# Antibody Fv variants against a Fis family transcriptional regulator

Target, a Fis family transcriptional regulator from Colwelliaceae: MRKSDKKIENHIIKVLTQVCQSALEDIDGFEWLTHTVNFEKFPESLKIVCIFDSNIKLANYIKSANNQDLAALITDSLADIGIQLKEPKNQIELDSEENCMLYHAGNWRKRLS

Starting Fv (chains H: and L:, numbered sequentially; target residues are unprefixed): VH: QVQLVQSGAEVKKPGSSVKVSCKASGGVFDRFVVSWVRQAPGQGLEWMGWILIIDGKPNYAQKFQGRVIITADESSNTAYMELNSLKSEDTAVYYCAKLGTFFRSSWFFYFSAKDDIWGQGTMVTVSS VL: DIVLTQTPLSLPVSLGDQASISCRSSQSLNDSDEVSFLHWYLQKPGQSPKLLIYKISKRLSGVPDRFSGSGSGTDFTLKISRVEAEDLGVYFCSQHLINSPVTFGAGTKLELK

Predicted complex (target, then binder):
């Protein structure tokens, strides 16, 4: 990884750390998030997945008036550090521990691959 | 809730090796970073290294490079720490811990720090 | 590596006293491109360390509000407004720089006079 890529990823990490903390405080059922990036195809390759504890909690979030809060927070926070997501709808995903259990026996490595 | 259960206390002679196990139960293990931290009697905490379980690739504190081997067996949800060429100053309680930090694999994971989990500790006594 | 220096190493108190524990880092934790977090642990005799405060000032669920953390840059403080018997033990500060060695302060033993 190049020094410039490491610096960019450190800024992403700082931003998503703050996003994770806010979501843990504000969004019922939110548990954790993860990102992946390939700097040879950046910023289109930046992918972020937000994980809820159950499908009931995920569905409640999706049905709520605030259902765009995670995507907007992530998109706006990255824009503040100069990163414009090209397709936020495809680059920011929601999932759950329950889905991972149902379809991948709880194995996130398999589900995220 | 994930729990970390460590192997039992050991008494070892100088020059021998010890292998301490750390088994996770009650949760998803494959995205865990397991750190190994030791505490000599009456002393502070000393970080030895870590392993990301799904990666199987350890990272060692410089002080322990060459003497410590950290491994993982994903199928049994168990991490291991082996310390070689034991000396009396290696007498300590050895902890495994999932520290609430960020971990790199092909994905970078963001967990709450409030999900810190420590094993119960394993006393290793090195005496002649 | 970041060095954390705790003072005092021993803090004798009476029950009901206010207690203050300092942690100083060799590098600033808040003003670089690197992401780093300062945490506080309590270790009671015969037990493993328990996280008390994360990210400088965030109390873990179940931690009484008599505990407060503060600080920025290189100087960090843990305060206990009214010490109770269950608060006795050794307090450690720690920092977690991403993908780097975890470091701990040497500890502060909070004990009865």
């Amino acid at each position: 990884m190049r020094k410039s890529d490491k610096k960019i990823e450190n800024h992403i990490i700082k931003v998503l750390t703050q996003v994770c903390q806010s979501a843990l405080e504000d969004i019922d059922g939110f548990e954790w998030l993860t990102h992946t990036v390939n700097f040879e195809k950046f910023p289109e390759s930046l992918k972020i997945v937000c994980i809820f504890d159950s499908n009931i909690k995920l569905a409640n979030y999706i049905k709520s008036a605030n259902n765009q809060d995670l995507a907007a927070l992530i998109t706006d926070s990255l824009a503040d550090i100069g990163i414009q997501l090209k397709e936020p709808k495809n680059q920011i995903e929601l999932d759950s521990e329950e889905n991972c259990m149902l379809y991948h026996a709880g194995n996130w490595r398999k589900r995220l691959s | 809730q994930v729990q970390l259960v460590q192997s039992g206390a050991e008494v070892k002679k100088p020059g021998s090796s010890v292998k301490v196990s750390c088994k996770a139960s009650g949760g998803v293990f494959d995205r865990f970073v397991v750190s190994w931290v030791r505490q000599a009697p009456g002393q502070g905490l000393e970080w030895m290294g870590w392993i990301l379980i799904i990666d199987g690739k350890p990272n060692y504190a410089q002080k322990f490079q060459g003497r410590v081997i950290i491994t993982a067996d994903e199928s049994s949800n168990t991490a291991y720490m082996e310390l070689n060429s034991l000396k009396s100053e290696d007498t300590a309680v050895y902890y495994c811990a999932k520290l609430g930090t960020f971990f790199r694999s092909s994905w970078f994971f963001y967990f709450s720090a409030k999900d810190d989990i420590w094993g119960q500790g394993t006393m290793v006594t090195v005496s002649s | 590596d970041i060095v954390l220096t705790q003072t005092p190493l021993s803090l004798p108190v009476s029950l009901g006293d206010q207690a203050s524990i300092s942690c100083r880092s060799s590098q600033s934790l808040n003003d670089s491109d690197e992401v780093s977090f300062l945490h506080w642990y309590l270790q009671k005799p015969g037990q493993s360390p328990k996280l008390l405060i994360y990210k400088i000032s965030k109390r873990l669920s179940g931690v009484p509000d008599r505990f407060s953390g503060s600080g920025s840059g290189t100087d960090f403080t843990l305060k206990i407004s009214r010490v109770e018997a269950e608060d006795l033990g050794v307090y450690f500060c720690s920092q977690h720089l991403i993908n780097s060695p975890v470091t701990f302060g040497a500890g502060t033993k909070l004990e009865l006079k």

All structures and effects on binding described here are computed, not measured.

## Round 1: H:Phe109 to Pro, H:Tyr110 to Phe

Predicted binding is weaker with these swaps, and the variant cannot be placed reliably. In the starting CDR-H3, H:Phe109 rests against Trp32, Thr34 and Leu112, while H:Tyr110 hydrogen-bonds to His35 and the Leu33 backbone. Proline restricts the loop and phenylalanine lacks the hydroxyl, so either could be responsible.

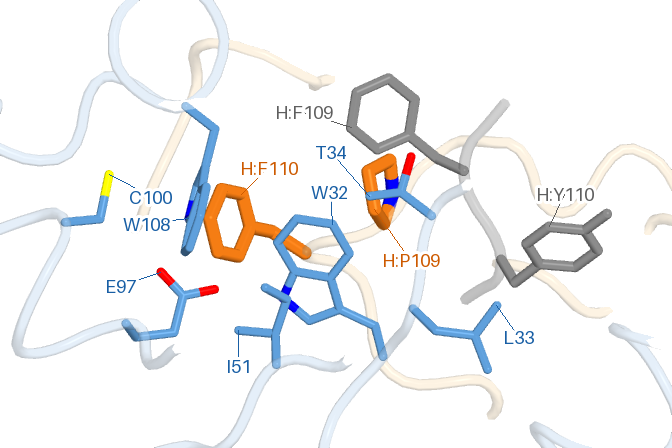
H:Phe109 to Pro and H:Tyr110 to Phe on the earlier pose near Trp32, Leu33 and Thr34, with old side chains gray, new ones orange and target residues blue. Dashes in these pictures mark polar contacts in a single prediction; the text follows the consensus of the predictions, so the two can differ.

## Round 2: H:Ser106 to Arg, L:Asp33 to Asn

The pair is predicted to be tolerated, without displacing the starting design. H:Arg106 keeps serine's backbone hydrogen bond to Thr36. In CDR-L1, neutral L:Asn33 gives up the salt bridge to Lys7 and the hydrogen bond to His11, suggesting that these are dispensable here.

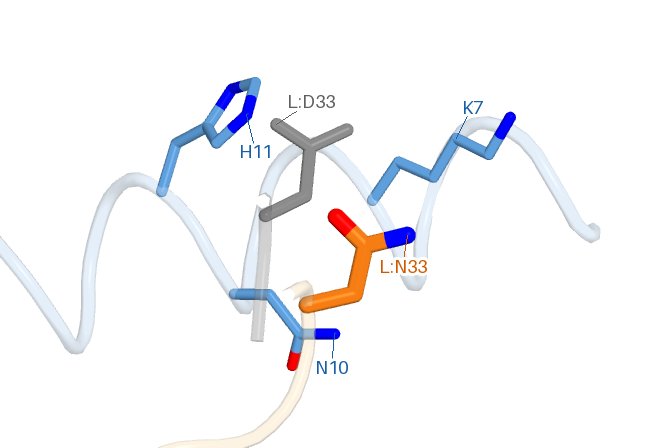
L:Asp33 to Asn beside Lys7, Asn10 and His11.

## Round 3: H:Asp30 to Tyr, H:Phe111 to Tyr

The modelled interface improves greatly, and this variant becomes the running best. In CDR-H1, where aspartate only grazed the target, H:Tyr30 hydrogen-bonds to Glu97 and Trp108.

The pose shifts as CDR-H3 slides along by a residue. H:Phe111 touched Trp32, but H:Tyr111 takes over H:Tyr110's site, between helix residues Ile13, Leu16, Thr17 and Cys20 and the Leu33 to His35 strand. It pairs with the Leu33 backbone and hydrogen-bonds to His35. A ring with a polar tip plausibly suits this largely nonpolar groove, though neither swap is tested alone.

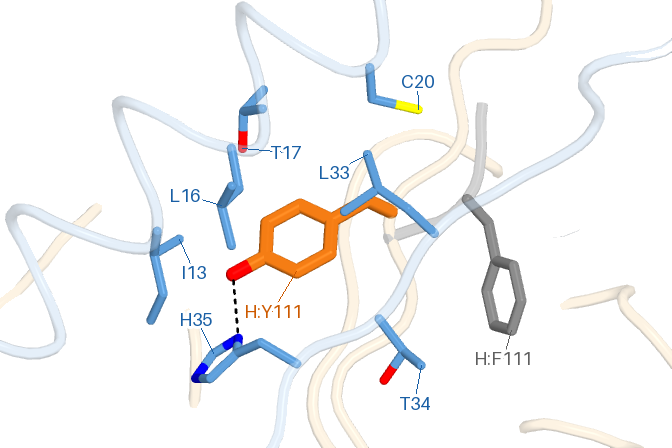
H:Phe111 to Tyr among Ile13, Leu16, Thr17, Cys20, Leu33, Thr34 and His35.

## Round 4: H:Trp107 to Arg, H:Phe108 to Tyr

This variant comes out behind in the prediction. H:Trp107 lay against Trp108 and Arg109, and H:Phe108 against Trp32 and Leu112. In a shifted pose, H:Arg107 hydrogen-bonds to Thr34, and H:Tyr108 moves to Glu9, Ile13 and His35, where H:Phe109 sat. The more polar side chains may favor a poorer alignment of the loop.

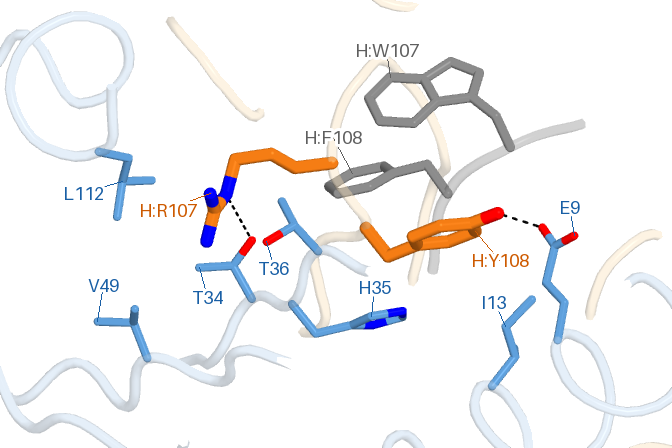
H:Trp107 to Arg and H:Phe108 to Tyr near Ile13, Thr34 and His35, with the old binder laid onto the new pose.

## Round 5: H:Ile53 to Pro, H:Ser106 to Gly

These swaps are computed to be strongly unfavorable. Neither position holds a lasting target contact before or after, so direct contacts do not explain the result. Proline in CDR-H2 or glycine in CDR-H3 may alter loop shape; elsewhere, H:Trp107 loses Trp108.

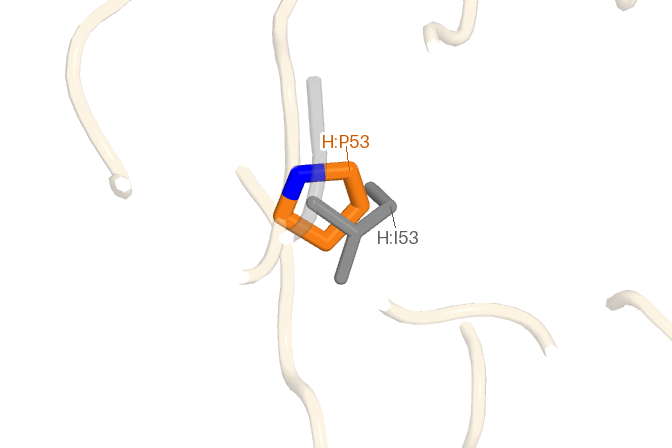
H:Ile53 to Pro, with the old binder laid onto the new pose and no target residue close enough to draw.

## Round 6: H:Ser106 to Gly, H:Trp107 to Arg

Predicted binding is much weaker. The pose shifts, H:Arg107 lies against Thr36 instead of Trp108 and Arg109, and H:Tyr30 loses Glu97 and Trp108. H:Gly106, like serine, stays clear of the target. A positive charge may be a poor replacement for an indole beside Arg109.

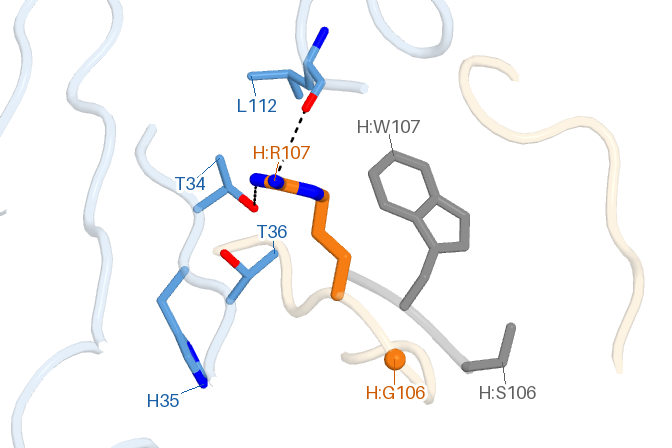
H:Ser106 to Gly and H:Trp107 to Arg near Thr34, Thr36 and Leu112, with the old binder laid onto the new pose.

## Round 7: H:Val28 to Thr, H:Phe108 to Tyr

The modelled interface deteriorates sharply. H:Thr28 merely brushes Glu97, where valine had no lasting contact. H:Tyr108 again leaves Trp32 and Leu112 for Glu9, Ile13 and His35, and H:Tyr111 stops resting against His35. The added hydroxyl may fit poorly on phenylalanine's nonpolar patch.

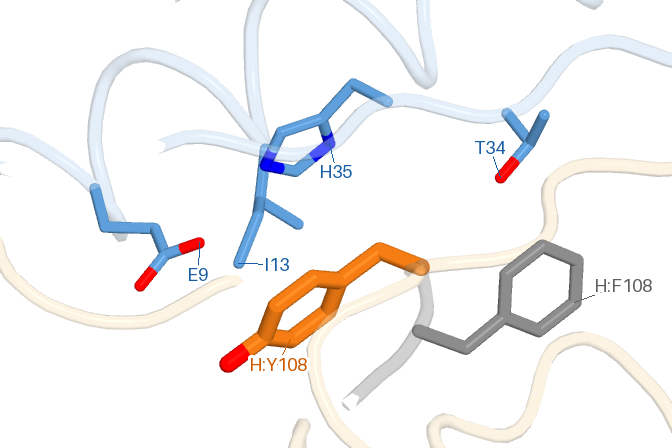
H:Phe108 to Tyr near Glu9, Ile13, Thr34 and His35, with the old binder laid onto the new pose.

## Round 8: H:Ser106 to Gly, H:Phe108 to Tyr

Together these are predicted to be very damaging. No dependable pose emerges, so the new contacts are unknown. A looser backbone and a more polar ring could each unsettle the hold H:Phe108 had on Trp32 and Leu112.

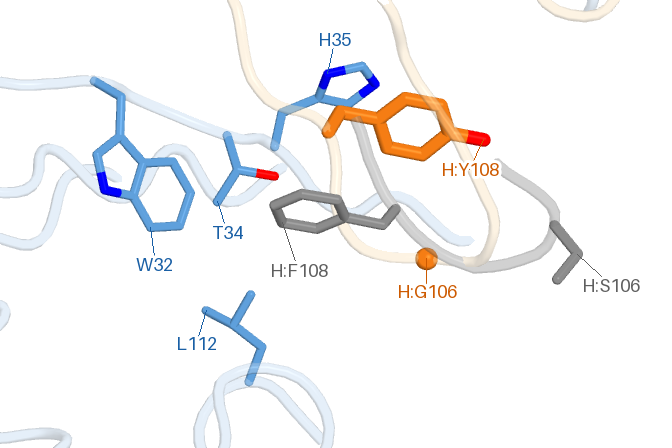
H:Ser106 to Gly and H:Phe108 to Tyr on the earlier pose, near Trp32 and Leu112.

## Round 9: H:Arg104 to Ser, H:Trp107 to Arg

This pair falls far behind in the prediction, and its placement is uncertain. Serine cannot form H:Arg104's salt bridge to Glu9, and the indole that met Trp108 and Arg109 is also gone. The two costs cannot be separated.

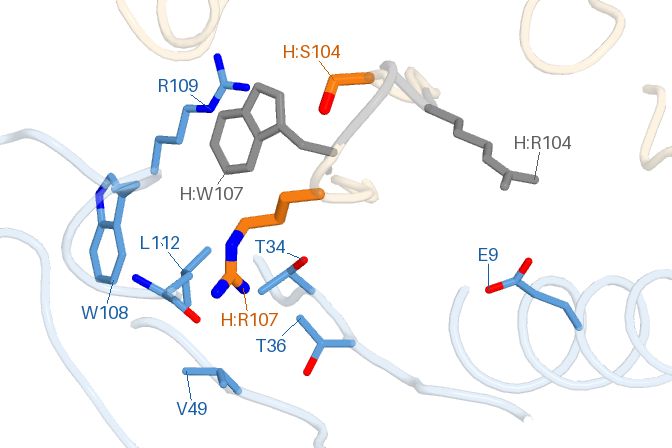
H:Arg104 to Ser and H:Trp107 to Arg on the earlier pose, near Glu9, Trp108 and Arg109.

## Round 10: H:Phe109 to Ser, L:Asp31 to Glu

Predicted binding is essentially unchanged, and the running best stays. H:Ser109 gives up the ring's contacts with Glu9, Ile13 and His35 but keeps the backbone hydrogen bond to Thr34, which suggests the backbone matters more here. L:Glu31 loses only a faint contact with Lys14.

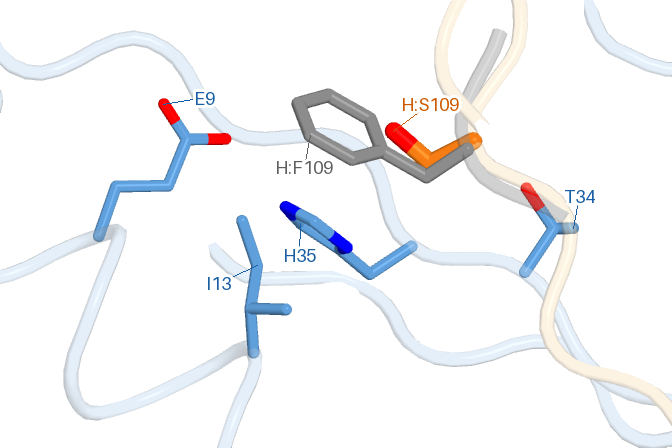
H:Phe109 to Ser beside Glu9, Ile13, Thr34 and His35.

## Round 11: H:Tyr110 to Trp, H:Tyr111 to Phe

The combination is computed to be highly unfavorable, with no trustworthy pose. Tryptophan adds bulk where H:Tyr110 met Trp32. H:Phe111 keeps a ring but lacks the hydroxyl that probably bonds to His35, consistent with a need for tyrosine in the groove.

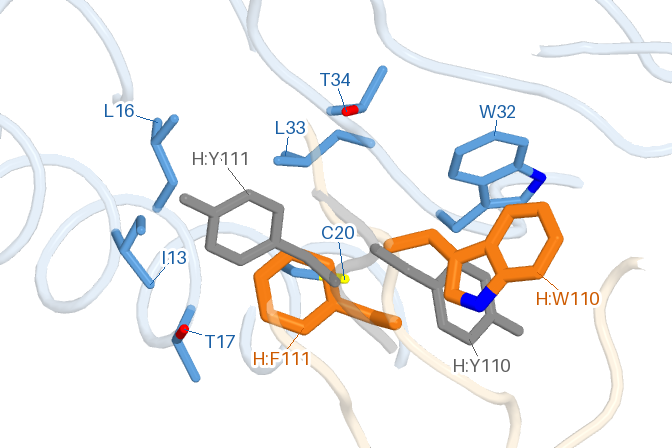
H:Tyr110 to Trp and H:Tyr111 to Phe near Ile13, Thr17, Trp32 and Leu33.

## Round 12: H:Tyr111 to Leu, L:Tyr54 to Gln

Here too, predicted binding is far weaker, and the binder finds no settled position. Leucine offers the groove neither ring nor hydroxyl. Framework residue L:Tyr54 only skimmed Gln21, making the heavy-chain swap the likelier cause.

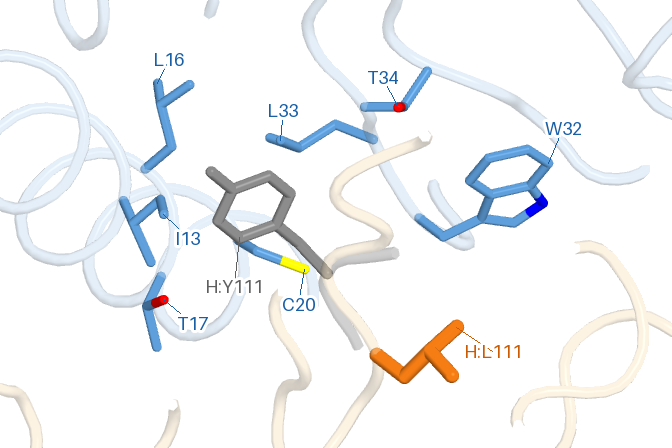
H:Tyr111 to Leu near Ile13, Leu16, Thr17, Cys20 and Leu33.

## Round 13: H:Trp107 to Asn, L:Ile98 to Leu

These swaps are predicted to be severely damaging, leaving the pose unresolved. Small, polar asparagine is unlikely to cover Trp108 and Arg109 as the indole did. The milder CDR-L3 swap reshapes a side chain that touched Ile13 and may also contribute.

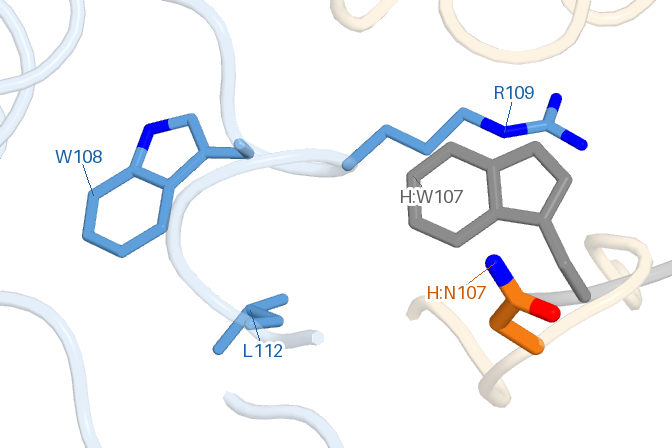
H:Trp107 to Asn beside Trp108, Arg109 and Leu112.

## Round 14: H:Tyr30 to Asp, H:Thr101 to Gly

This variant comes out ahead in the prediction and becomes the running best. The restored H:Asp30 loses tyrosine's hydrogen bonds to Glu97 and Trp108 and only grazes Gly106. Neither threonine nor glycine at H:101 holds a target contact, so the contacts do not explain the gain. Glycine may help CDR-H3 settle. Since H:Tyr30 can go, H:Tyr111 looks the likelier source of the gain in round 3.

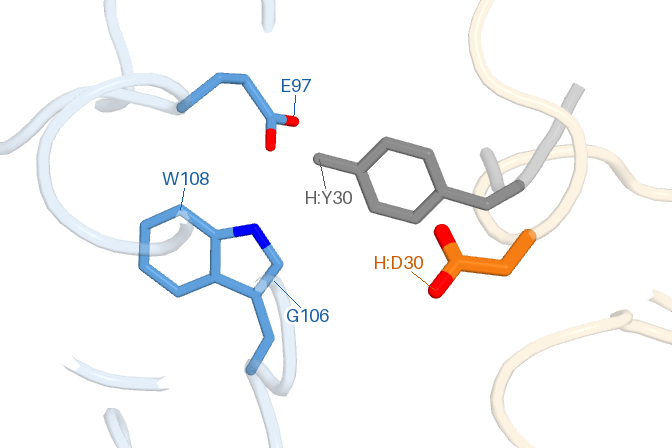
H:Tyr30 to Asp near Glu97, Gly106 and Trp108.

## Round 15: H:Ser106 to Gly, H:Phe108 to Tyr

On the new running best, this pair makes the modelled interface deteriorate greatly. H:Gly106 now brushes His35 and Thr36, and H:Tyr108 trades Trp32 and Leu112 for Ile13 and backbone pairing with His35. H:Phe109 moves to Trp32, suggesting that the loop slips back toward its starting alignment.

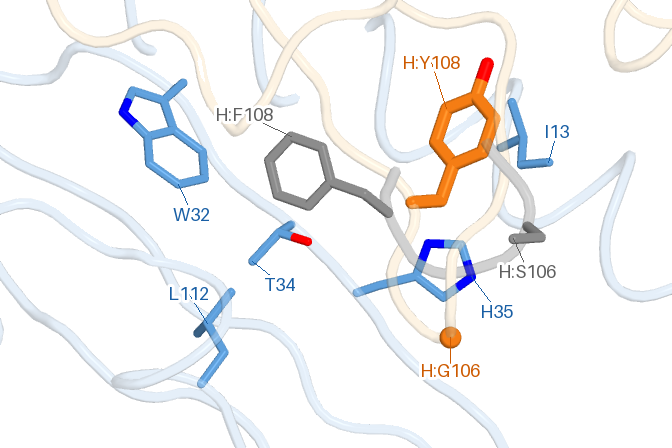
H:Ser106 to Gly and H:Phe108 to Tyr near Ile13, Trp32, His35 and Leu112.

## The best design

The round 14 design is best overall, differing from the start by H:Thr101 to Gly and H:Phe111 to Tyr. Its predicted binding is much stronger than the start's, with moderate confidence in the interface.

Final sequence: VH: QVQLVQSGAEVKKPGSSVKVSCKASGGVFDRFVVSWVRQAPGQGLEWMGWILIIDGKPNYAQKFQGRVIITADESSNTAYMELNSLKSEDTAVYYCAKLGGFFRSSWFFYYSAKDDIWGQGTMVTVSS VL: DIVLTQTPLSLPVSLGDQASISCRSSQSLNDSDEVSFLHWYLQKPGQSPKLLIYKISKRLSGVPDRFSGSGSGTDFTLKISRVEAEDLGVYFCSQHLINSPVTFGAGTKLELK

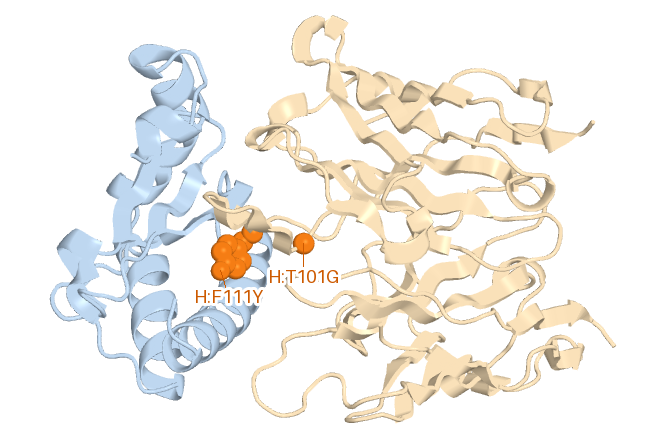
The whole final complex, with the target pale blue, the binder pale orange and side chains that differ from the start as orange spheres.

## What the predictions favor

The predictions favor a CDR-H3 laid along the target's Trp32 to His35 strand, with H:Tyr111 in the groove beside Ile13, Leu16, Thr17 and Cys20, bonded to Leu33 and His35. Aromatic side chains support it: H:Trp107 against Arg109, H:Phe108 against Trp32 and Leu112, and H:Tyr110 against Trp32. The best design also has glycine at H:101 and salt bridges from H:Arg104 to Glu9 and H:Arg31 to Glu97.

There appears to be latitude at H:30, at L:33, and at H:109 while its backbone still bonds to Thr34. The predictions disfavor replacing H:Tyr111, arginine or asparagine at H:107, tyrosine at H:108 and glycine at H:106, although each was tried only alongside another swap.